# Mutating an antibody Fv against MazF

The target is a putative bacterial endoribonuclease, MazF: MAYESMRGALVTVAMQGDFGKPRPALVIQADQFSVHPSVTVLPVTSMLVTAPLLRVTIEPTPENGLQKPSQVMVDKVLTVKREKLGPPIGRIDMAVMVQVERCLAVFLGIAK

The starting Fv, with heavy (HC) and light (LC) chains each numbered sequentially: VH: QVQLQESGPGLVKPSETLSLTCTVSGFSVGSSALHWVRQAPGKGLEWLGVIERNGSTHYNTPFTSRLTISVDTSKNQFSLKLSSVTAADTAVYYCARFRNFSIYHWGQGTLVTVSS VL: EIVLTQSPDFQSVTPKEKVTITCRASQSVSRYLHWYQQKPDQSPKLLIKHVSNLLSGIPSRFSGSGSGTDFTLTINSLEAEDAATYYCQQDKSELITFGQGTKLEIK

This is the structural model for those sequences.
């Protein structure tokens, strides 16, 4: 049971690929849709590449629960059934969330 | 710095109401779910209940008729009232904060003894 | 109500040895299982959240594993300061419960 906001949380999700192994994902869905049966997320990977418009790098912190440097994959928006979410492992800080939001707006053609 | 501090009478007579206050700093009482947990001397931890950010409360089953948890946002405090106490309610009482998806911040605890 | 049963209730251990504490839930808690350490006259301290997520500042000799109903806390090489009581806790349900505790002492 979660007693705090899910937007900005890092959760584990069972995804296609990687042999069905649960992977971290960033919840980007607004809390006003918290009862919706699906959750929209961005996958998180520890396979680091140089792609500043499509990847936002996160260093591990006590708050975010990551064990090693990782990247949010801004170009891989997914909507999954809520039952596929594991418990949250942590939360990214607001500065990182703002960065993700900016990249996503550009990627989706909302910002020029 | 996040801090939680329990306060209240250390001695309460049987059949009376146990009343404790948790004063918090470093965050607003309205921003987190807030819990009460107790521990009888030499015994384990027993969860009493929670007040959620929206004011909803959930109480452990044995306490549903006796327990009230409430918030005072103007004083940045939340409190516990446990009515009709007996010697079985003698315990150290902890307030605690749910943060980063776990019960993470704890007060130092305060001993309440129920005795004539 | 989800009952958490720890084993053993008490263990006397020698420094440097590996210690294993188990927690069994009466019904599945998925991965909503956490471990706390409590030293005498202190508040509980969260060690591990969601089965295996070690909190910052907790020594790497602590680890957690399991899922569903069977969970384990492991201390790889016991240190003297690890003498404490350990509790598992679940928050899968709205009714949060703790295990009865496992007390570790140094031989």
């Amino acid at each position: 049971m979660a007693y705090e906001s899910m937007r900005g949380a890092l959760v584990t999700v069972a995804m296609q690929g990687d042999f069905g192994k649960p992977r971290p994902a960033l919840v980007i869905q607004a809390d006003q849709f918290s009862v919706h049966p699906s959750v929209t997320v961005l996958p998180v990977t520890s396979m680091l590449v140089t792609a500043p418009l499509l990847r936002v790098t996160i260093e591990p912190t006590p708050e975010n629960g990551l064990q090693k440097p990782s990247q949010v994959m801004v170009d891989k928006v997914l909507t999954v059934k809520r039952e596929k979410l594991g418990p949250p492992i942590g939360r990214i800080d607001m500065a990182v969330m703002v960065q993700v939001e900016r990249c996503l707006a550009v990627f989706l053609g909302i910002a020029k | 710095q996040v801090q939680l501090q329990e306060s209240g009478p250390g001695l309460v007579k049987p059949s009376e109401t146990l009343s404790l206050t948790c004063t918090v700093s470093g965050f607003s009482v309205g921003s987190s779910a807030l819990h009460w947990v107790r521990q009888a001397p030499g015994k384990g931890l027993e969860w009493l209940g929670v007040i959620e950010r929206n004011g909803s409360t959930h109480y452990n089953t044995p306490f549903t008729s006796r327990l009230t948890i409430s918030v005072d946002t103007s004083k940045n405090q939340f409190s516990l009232k446990l009515s009709s106490v007996t010697a079985a309610d003698t315990a150290v009482y902890y307030c605690a904060r749910f943060r980063n998806f776990s019960i993470y911040h704890w007060g130092q605890g305060t001993l309440v003894t129920v005795s004539s | 109500e989800i009952v958490l049963t720890q084993s053993p209730d008490f263990q006397s251990v020698t420094p440097k040895e590996k210690v294993t504490i188990t927690c069994r839930a009466s019904q599945s808690v998925s991965r909503y299982l956490h471990w706390y350490q409590q030293k005498p006259d202190q508040s509980p301290k969260l060690l591990i959240k969601h089965v295996s997520n070690l909190l910052s500042g907790i020594p790497s000799r602590f680890s957690g594993s399991g899922s569903g109903t069977d969970f384990t806390l492991t201390i790889n090489s016991l240190e003297a300061e690890d003498a404490a009581t350990y509790y598992c806790q679940q928050d899968k349900s709205e009714l949060i419960t703790f295990g009865q505790g496992t007390k570790l002492e140094i031989k």

All structures and binding effects here are computed estimates, untested by experiment.

## Step 1

HC Asn100 to His is paired with LC His50 to Tyr. The asparagine hydrogen-bonds to target Glu4 and Glu63; the histidine touches target Pro87 and bonds to the Pro88 backbone. Predicted affinity goes down, so the starting design remains the template. No reliable pose emerges; larger side chains may disrupt those bonds.

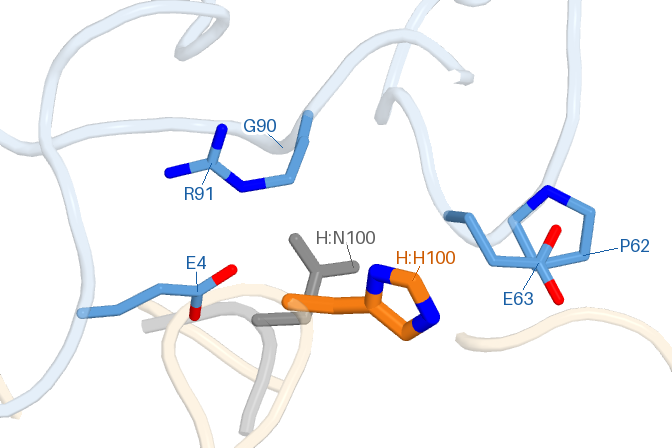
HC Asn100 (gray) to His (orange), with target residues including Glu4 and Glu63 in blue. Each close-up shows one of several predicted models, with close polar atoms joined by dashes; a bond that most other predictions lack is treated as absent in the text.

## Step 2

The mutations are HC Arg53 to Gln, HC Phe98 to Met, LC Tyr32 to Trp and LC Glu94 to Tyr, replacing residues that mainly touch target Met1, Tyr3 and Pro87. With these, the binder is predicted to hold the target less firmly. The pose is too uncertain to implicate any one mutation.

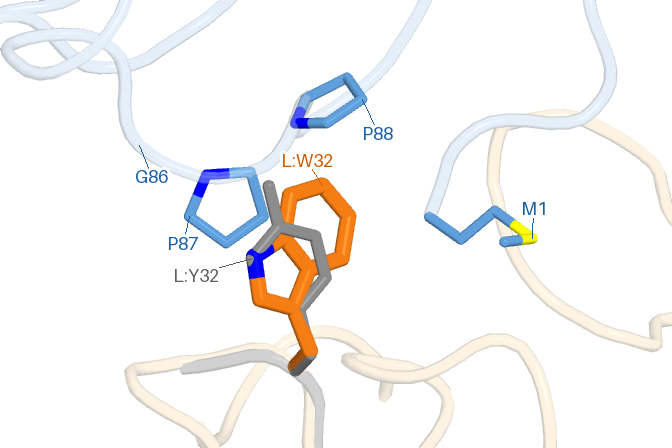
LC Tyr32 to Trp, superposed on the template's pose, near target Met1 and Pro87.

## Step 3

HC Glu52 to Gln comes with HC Arg99 to Tyr. The glutamate lies against target Tyr3; the arginine forms a salt bridge with target Glu4 but sits near target Arg91. The computed outcome for engagement is an improvement, and this becomes the template. HC Gln52 keeps its contact, while HC Tyr99 only brushes target Glu4 and Glu63. Relieving repulsion between the arginines may outweigh the lost salt bridge.

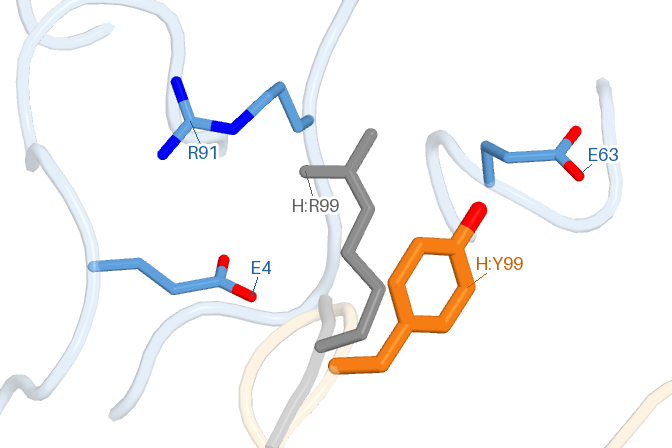
HC Arg99 to Tyr, with target Glu4, Glu63 and Arg91.

## Step 4

Next are HC Arg53 to Leu and LC Ser56 to Val. The arginine now bonds to the target's Tyr3 backbone and touches Glu4; the serine meets target Pro62. In the model, the pair appears to have essentially no effect on binding, and is not kept. Valine preserves its contact while leucine merely grazes Tyr3, suggesting the arginine's contacts are dispensable.

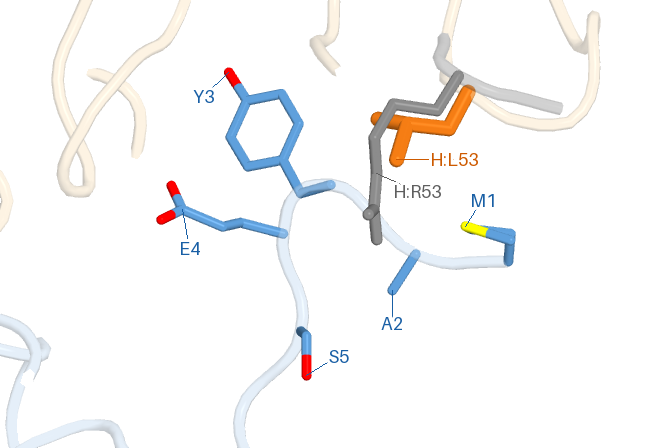
HC Arg53 to Leu, beside target Tyr3 and Glu4.

## Step 5

HC Phe98 to Met accompanies LC Ser30 to Arg. The phenylalanine rests against target Tyr3 and Glu4, while the serine has no consistent partner. Predicted affinity goes up, and both mutations join the template.

LC Arg30 reaches the backbone of target Leu85, plausibly adding an anchor. HC Met98 keeps only the Glu4 contact, and target Tyr3 trades HC His35 and Arg53 for HC His58. LC Tyr32 gains target Met1, so flexible methionine may let the target's N-terminus resettle.

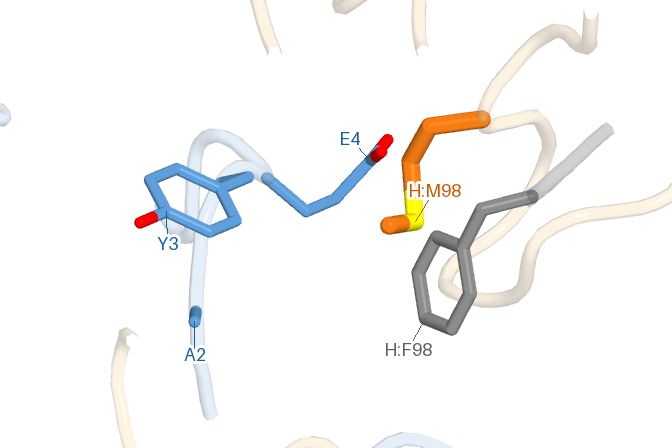
HC Phe98 to Met, beside target Tyr3 and Glu4.

## Step 6

This step combines HC Val50 to Ala, HC Phe101 to Lys, LC Glu94 to Ile and LC Ile96 to Val. The phenylalanine nestles among target Glu4, Ala9, Pro88, Gly90 and Arg91; the others surround target Tyr3. The binder is expected to hold the target far less firmly. Its placement is unresolved, but a lysine near Arg91 and thinner packing around Tyr3 are both plausible costs.

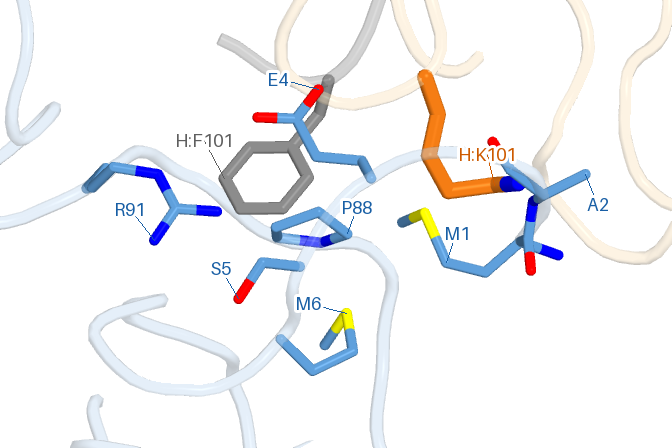
HC Phe101 to Lys, superposed on the template's pose, near target Pro88 and Arg91.

## Step 7

HC Tyr99 to Lys and LC Arg31 to Leu replace, respectively, a residue skimming target Glu4 and Glu63 and one against target Pro87. The predicted outcome for engagement is a loss. Leucine still meets Pro87, but HC Asn100 loses its bonds to the target's Glu63 and Arg91 backbones, and HC Phe101 leaves Arg91. Restoring positive charge may unsettle this loop, CDR-H3.

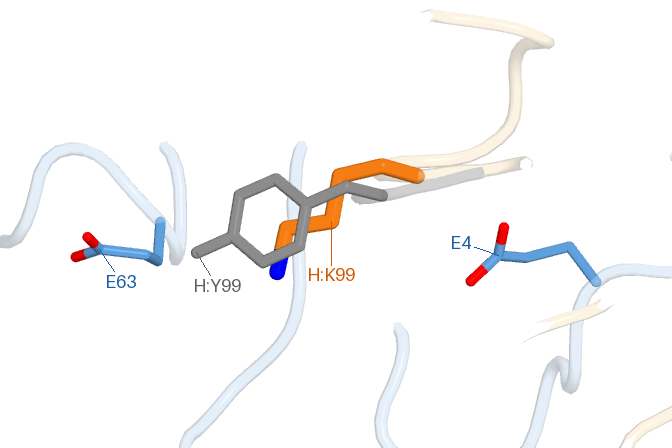
HC Tyr99 to Lys, with target Glu4 and Glu63.

## Step 8

HC Tyr99 to Leu and HC Phe101 to Met remove the ring near target Glu63 and the ring against target Ala9 and Pro88. The pair appears to impair modelled binding severely. No dependable pose results; perhaps methionine cannot replace phenylalanine's broad, flat face.

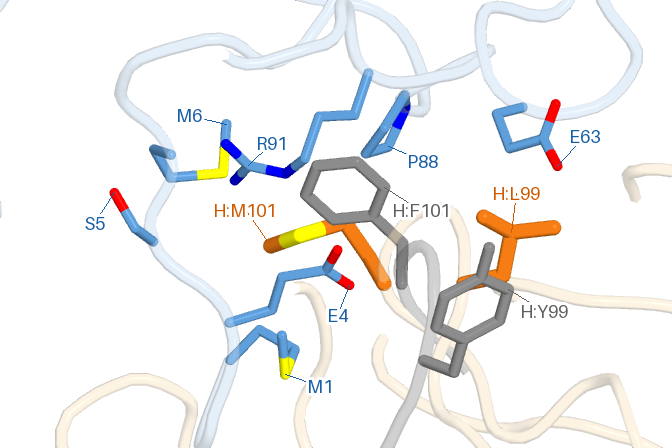
HC Phe101 to Met and Tyr99 to Leu, with target Glu4, Glu63 and Pro88.

## Step 9

HC Val50 to Phe comes with HC Asn100 to Gln. The valine touches target Tyr3, and the asparagine bonds to the target backbone at Glu63 and Arg91. Predicted affinity goes down sharply. Without a trustworthy pose, crowding at Tyr3 and an overlong amide side chain remain conjectures.

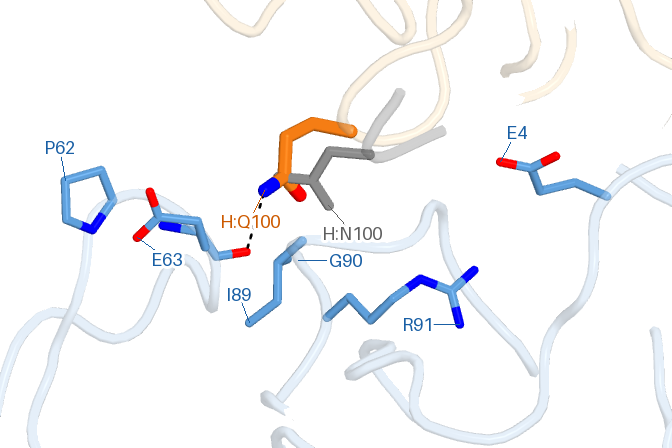
HC Asn100 to Gln, near target Glu63 and Arg91.

## Step 10

HC Met98 to Phe, a reversion, is paired with HC Tyr99 to Asn. Both old residues meet target Glu4, the tyrosine only lightly. The binder is predicted to hold the target much less firmly. Phenylalanine regains target Tyr3, while HC His58, LC Tyr32 and LC His50 lose their packing against target Tyr3, Met1 and Pro88, respectively. This largely undoes the rearrangement of step 5, though losing the tyrosine may also matter.

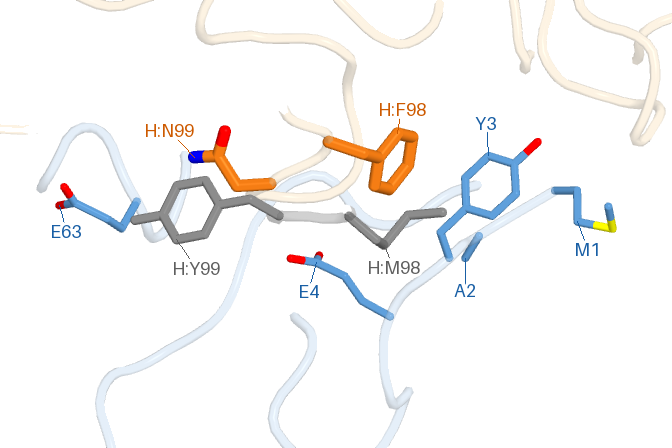
HC Met98 to Phe and Tyr99 to Asn, with target Tyr3, Glu4 and Glu63.

## Step 11

Here HC His35 to Leu, HC Gln52 to Trp and HC Met98 to Tyr join LC Tyr32 to Leu. The HC residues border target Tyr3 or Glu4; the LC tyrosine spans target Met1 and Pro87. The computed outcome for engagement is a large loss. The complex cannot be placed reliably, but the added rings may crowd the target's N-terminus.

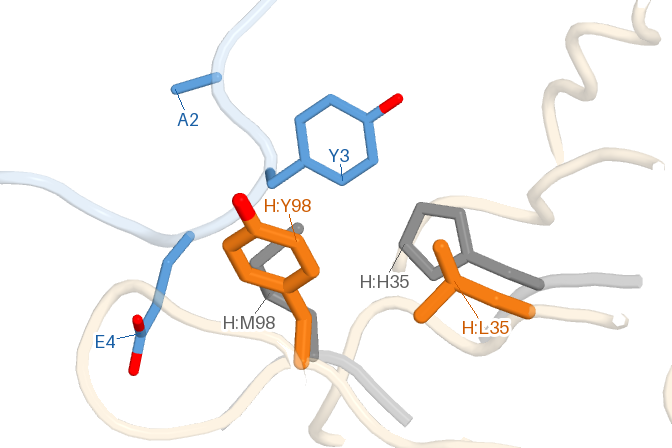
HC Met98 to Tyr and His35 to Leu, beside target Tyr3 and Glu4.

## Step 12

HC Val50 to Phe, against target Tyr3, now accompanies LC Tyr32 to Phe, against target Met1 and Pro87. The combination appears to impair predicted binding greatly. HC Phe50 touches Tyr3 but HC His58 no longer does, and LC Phe32 loses Pro87. Together with step 9, this suggests limited room at HC position 50.

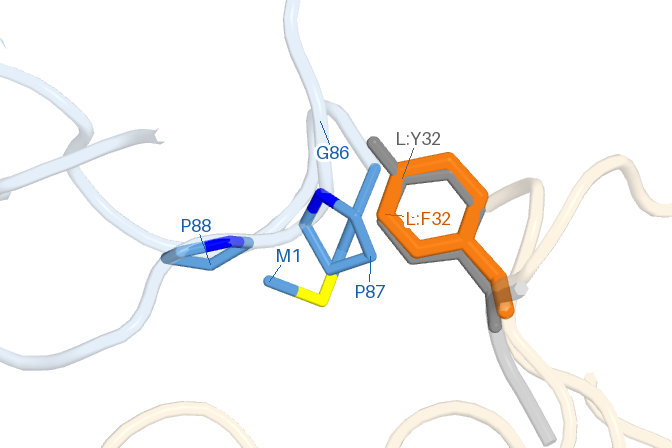
LC Tyr32 to Phe, with target Met1 and Pro87.

## Step 13

The mutations are HC Phe101 to Tyr, LC Arg30 to Asn, LC Tyr32 to Phe and LC Glu94 to Arg. The old residues' target partners include Ala9, Leu85, Met1 and Tyr3, respectively. Predicted affinity goes down. HC Tyr101 adds hydrogen bonds to target Glu4, Ser5 and Arg91, and LC Arg94 retains Tyr3. However, LC Asn30 loses Leu85 and LC Phe32 loses Met1, which may outweigh those gains.

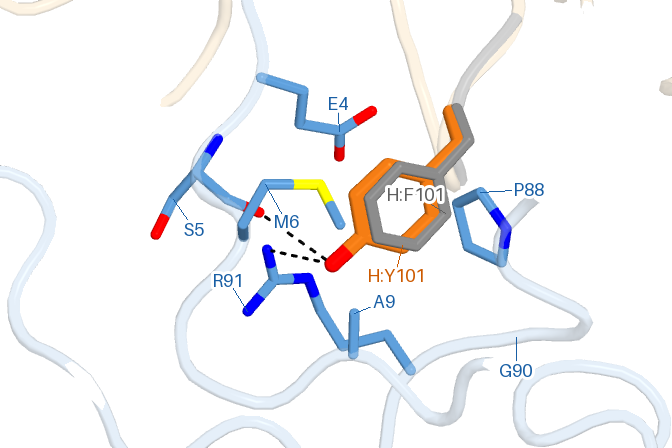
HC Phe101 to Tyr, among target Ser5, Ala9, Pro88 and Arg91.

## Step 14

HC Ala33 to Pro joins LC Arg31 to Ala, LC Glu94 to Lys and LC Leu95 to Ile. The old alanine and glutamate touch target Tyr3, the arginine touches target Pro87, and the leucine lacks a stable contact. The binder is predicted to hold the target more firmly, giving a new template. These contacts persist and LC Ile95 grazes Tyr3, which hardly explains the gain. Proline might stiffen its loop.

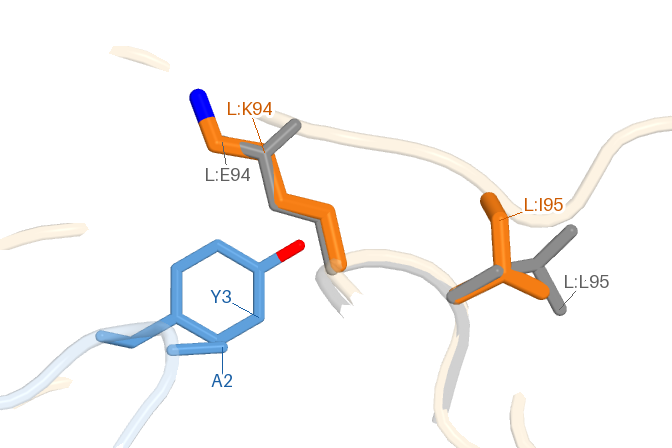
LC Glu94 to Lys and Leu95 to Ile, beside target Ala2 and Tyr3.

## Step 15

HC Gln52 to Glu comes with HC Arg53 to Lys. The glutamine meets target Tyr3, and the arginine now forms a salt bridge with target Glu4. The predicted outcome for engagement is essentially no change, so the template stays. Glutamate keeps Tyr3 while lysine loses the bridge, again suggesting that HC Arg53 contributes little.

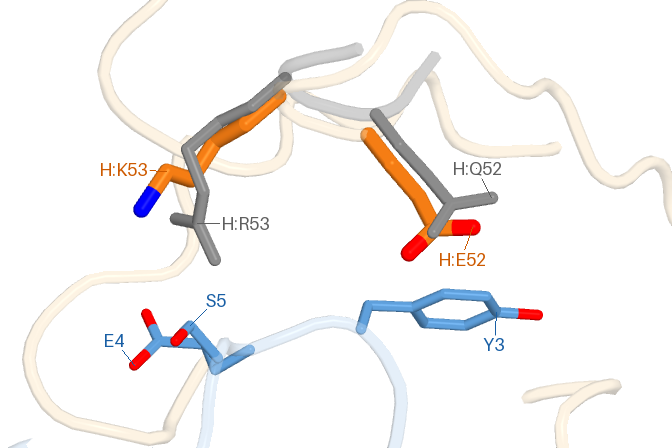
HC Arg53 to Lys and Gln52 to Glu, near target Tyr3 and Glu4.

## Step 16

LC Arg30 to Tyr accompanies LC Ser93 to Ile. The arginine bonds to the target backbone at Glu83 and Leu85; the serine brushes target Ala2. The pair appears to impair modelled binding. Isoleucine remains marginal and the new tyrosine finds no lasting partner. Losing arginine's long-reaching donors is the likely cost, despite a new bond from HC Tyr99 to target Glu63.

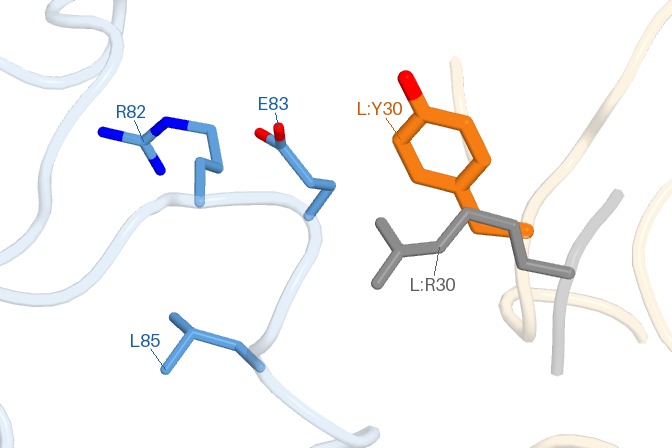
LC Arg30 to Tyr, with target Arg82, Glu83 and Leu85.

## Step 17

LC Asp91 to Met is paired with LC Ile95 to Thr. The aspartate bonds to target Ala2, backbone to backbone, and the isoleucine skims target Tyr3. Predicted affinity goes down. Both contacts survive, and LC Arg30 merely shifts a bond from target Glu83 to Arg82, so the contacts leave this unexplained.

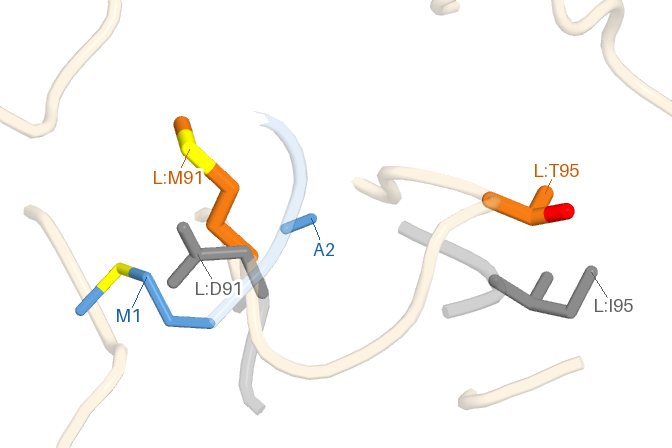
LC Asp91 to Met and Ile95 to Thr, near target Met1 and Ala2.

## What MazF wants from a binder

The best design is the step 14 template, carrying HC Pro33, Gln52, Met98 and Tyr99 with LC Arg30, Ala31, Lys94 and Ile95. Its predicted binding is far better than the start's, with moderate confidence in the interface.

Its sequence: VH: QVQLQESGPGLVKPSETLSLTCTVSGFSVGSSPLHWVRQAPGKGLEWLGVIQRNGSTHYNTPFTSRLTISVDTSKNQFSLKLSSVTAADTAVYYCARMYNFSIYHWGQGTLVTVSS VL: EIVLTQSPDFQSVTPKEKVTITCRASQSVRAYLHWYQQKPDQSPKLLIKHVSNLLSGIPSRFSGSGSGTDFTLTINSLEAEDAATYYCQQDKSKIITFGQGTKLEIK

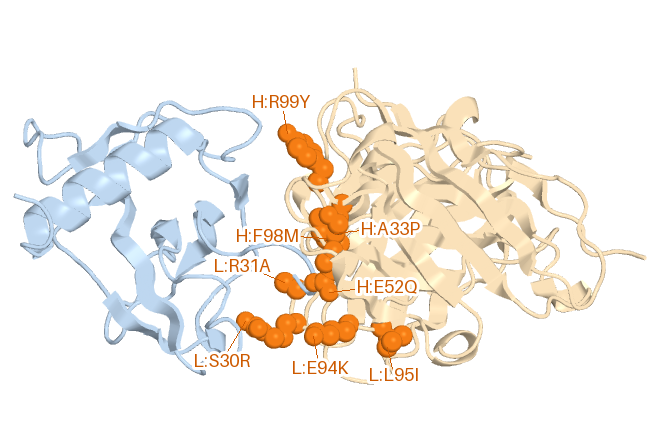
The final complex, with target pale blue, binder pale orange and mutated side chains as orange spheres.

The predictions favor enclosing target Tyr3 with HC Pro33, Val50, Gln52 and His58 and LC Lys94 and Ile96, with flexible HC Met98 against target Glu4. They favor a short amide at HC 100 for hydrogen bonding, and aromatic rings at HC 101, against target Ala9 and Pro88, and LC 32, across target Met1 and Pro87. At LC 30, they prefer a long donor such as arginine that reaches the target's backbone.

Because mutations always came in groups, these preferences are inferences. With that caveat, the predictions argue against positive charge at HC 99, bulky rings at HC 50 or 98, enlarging HC Asn100, and removing the ring at HC 101.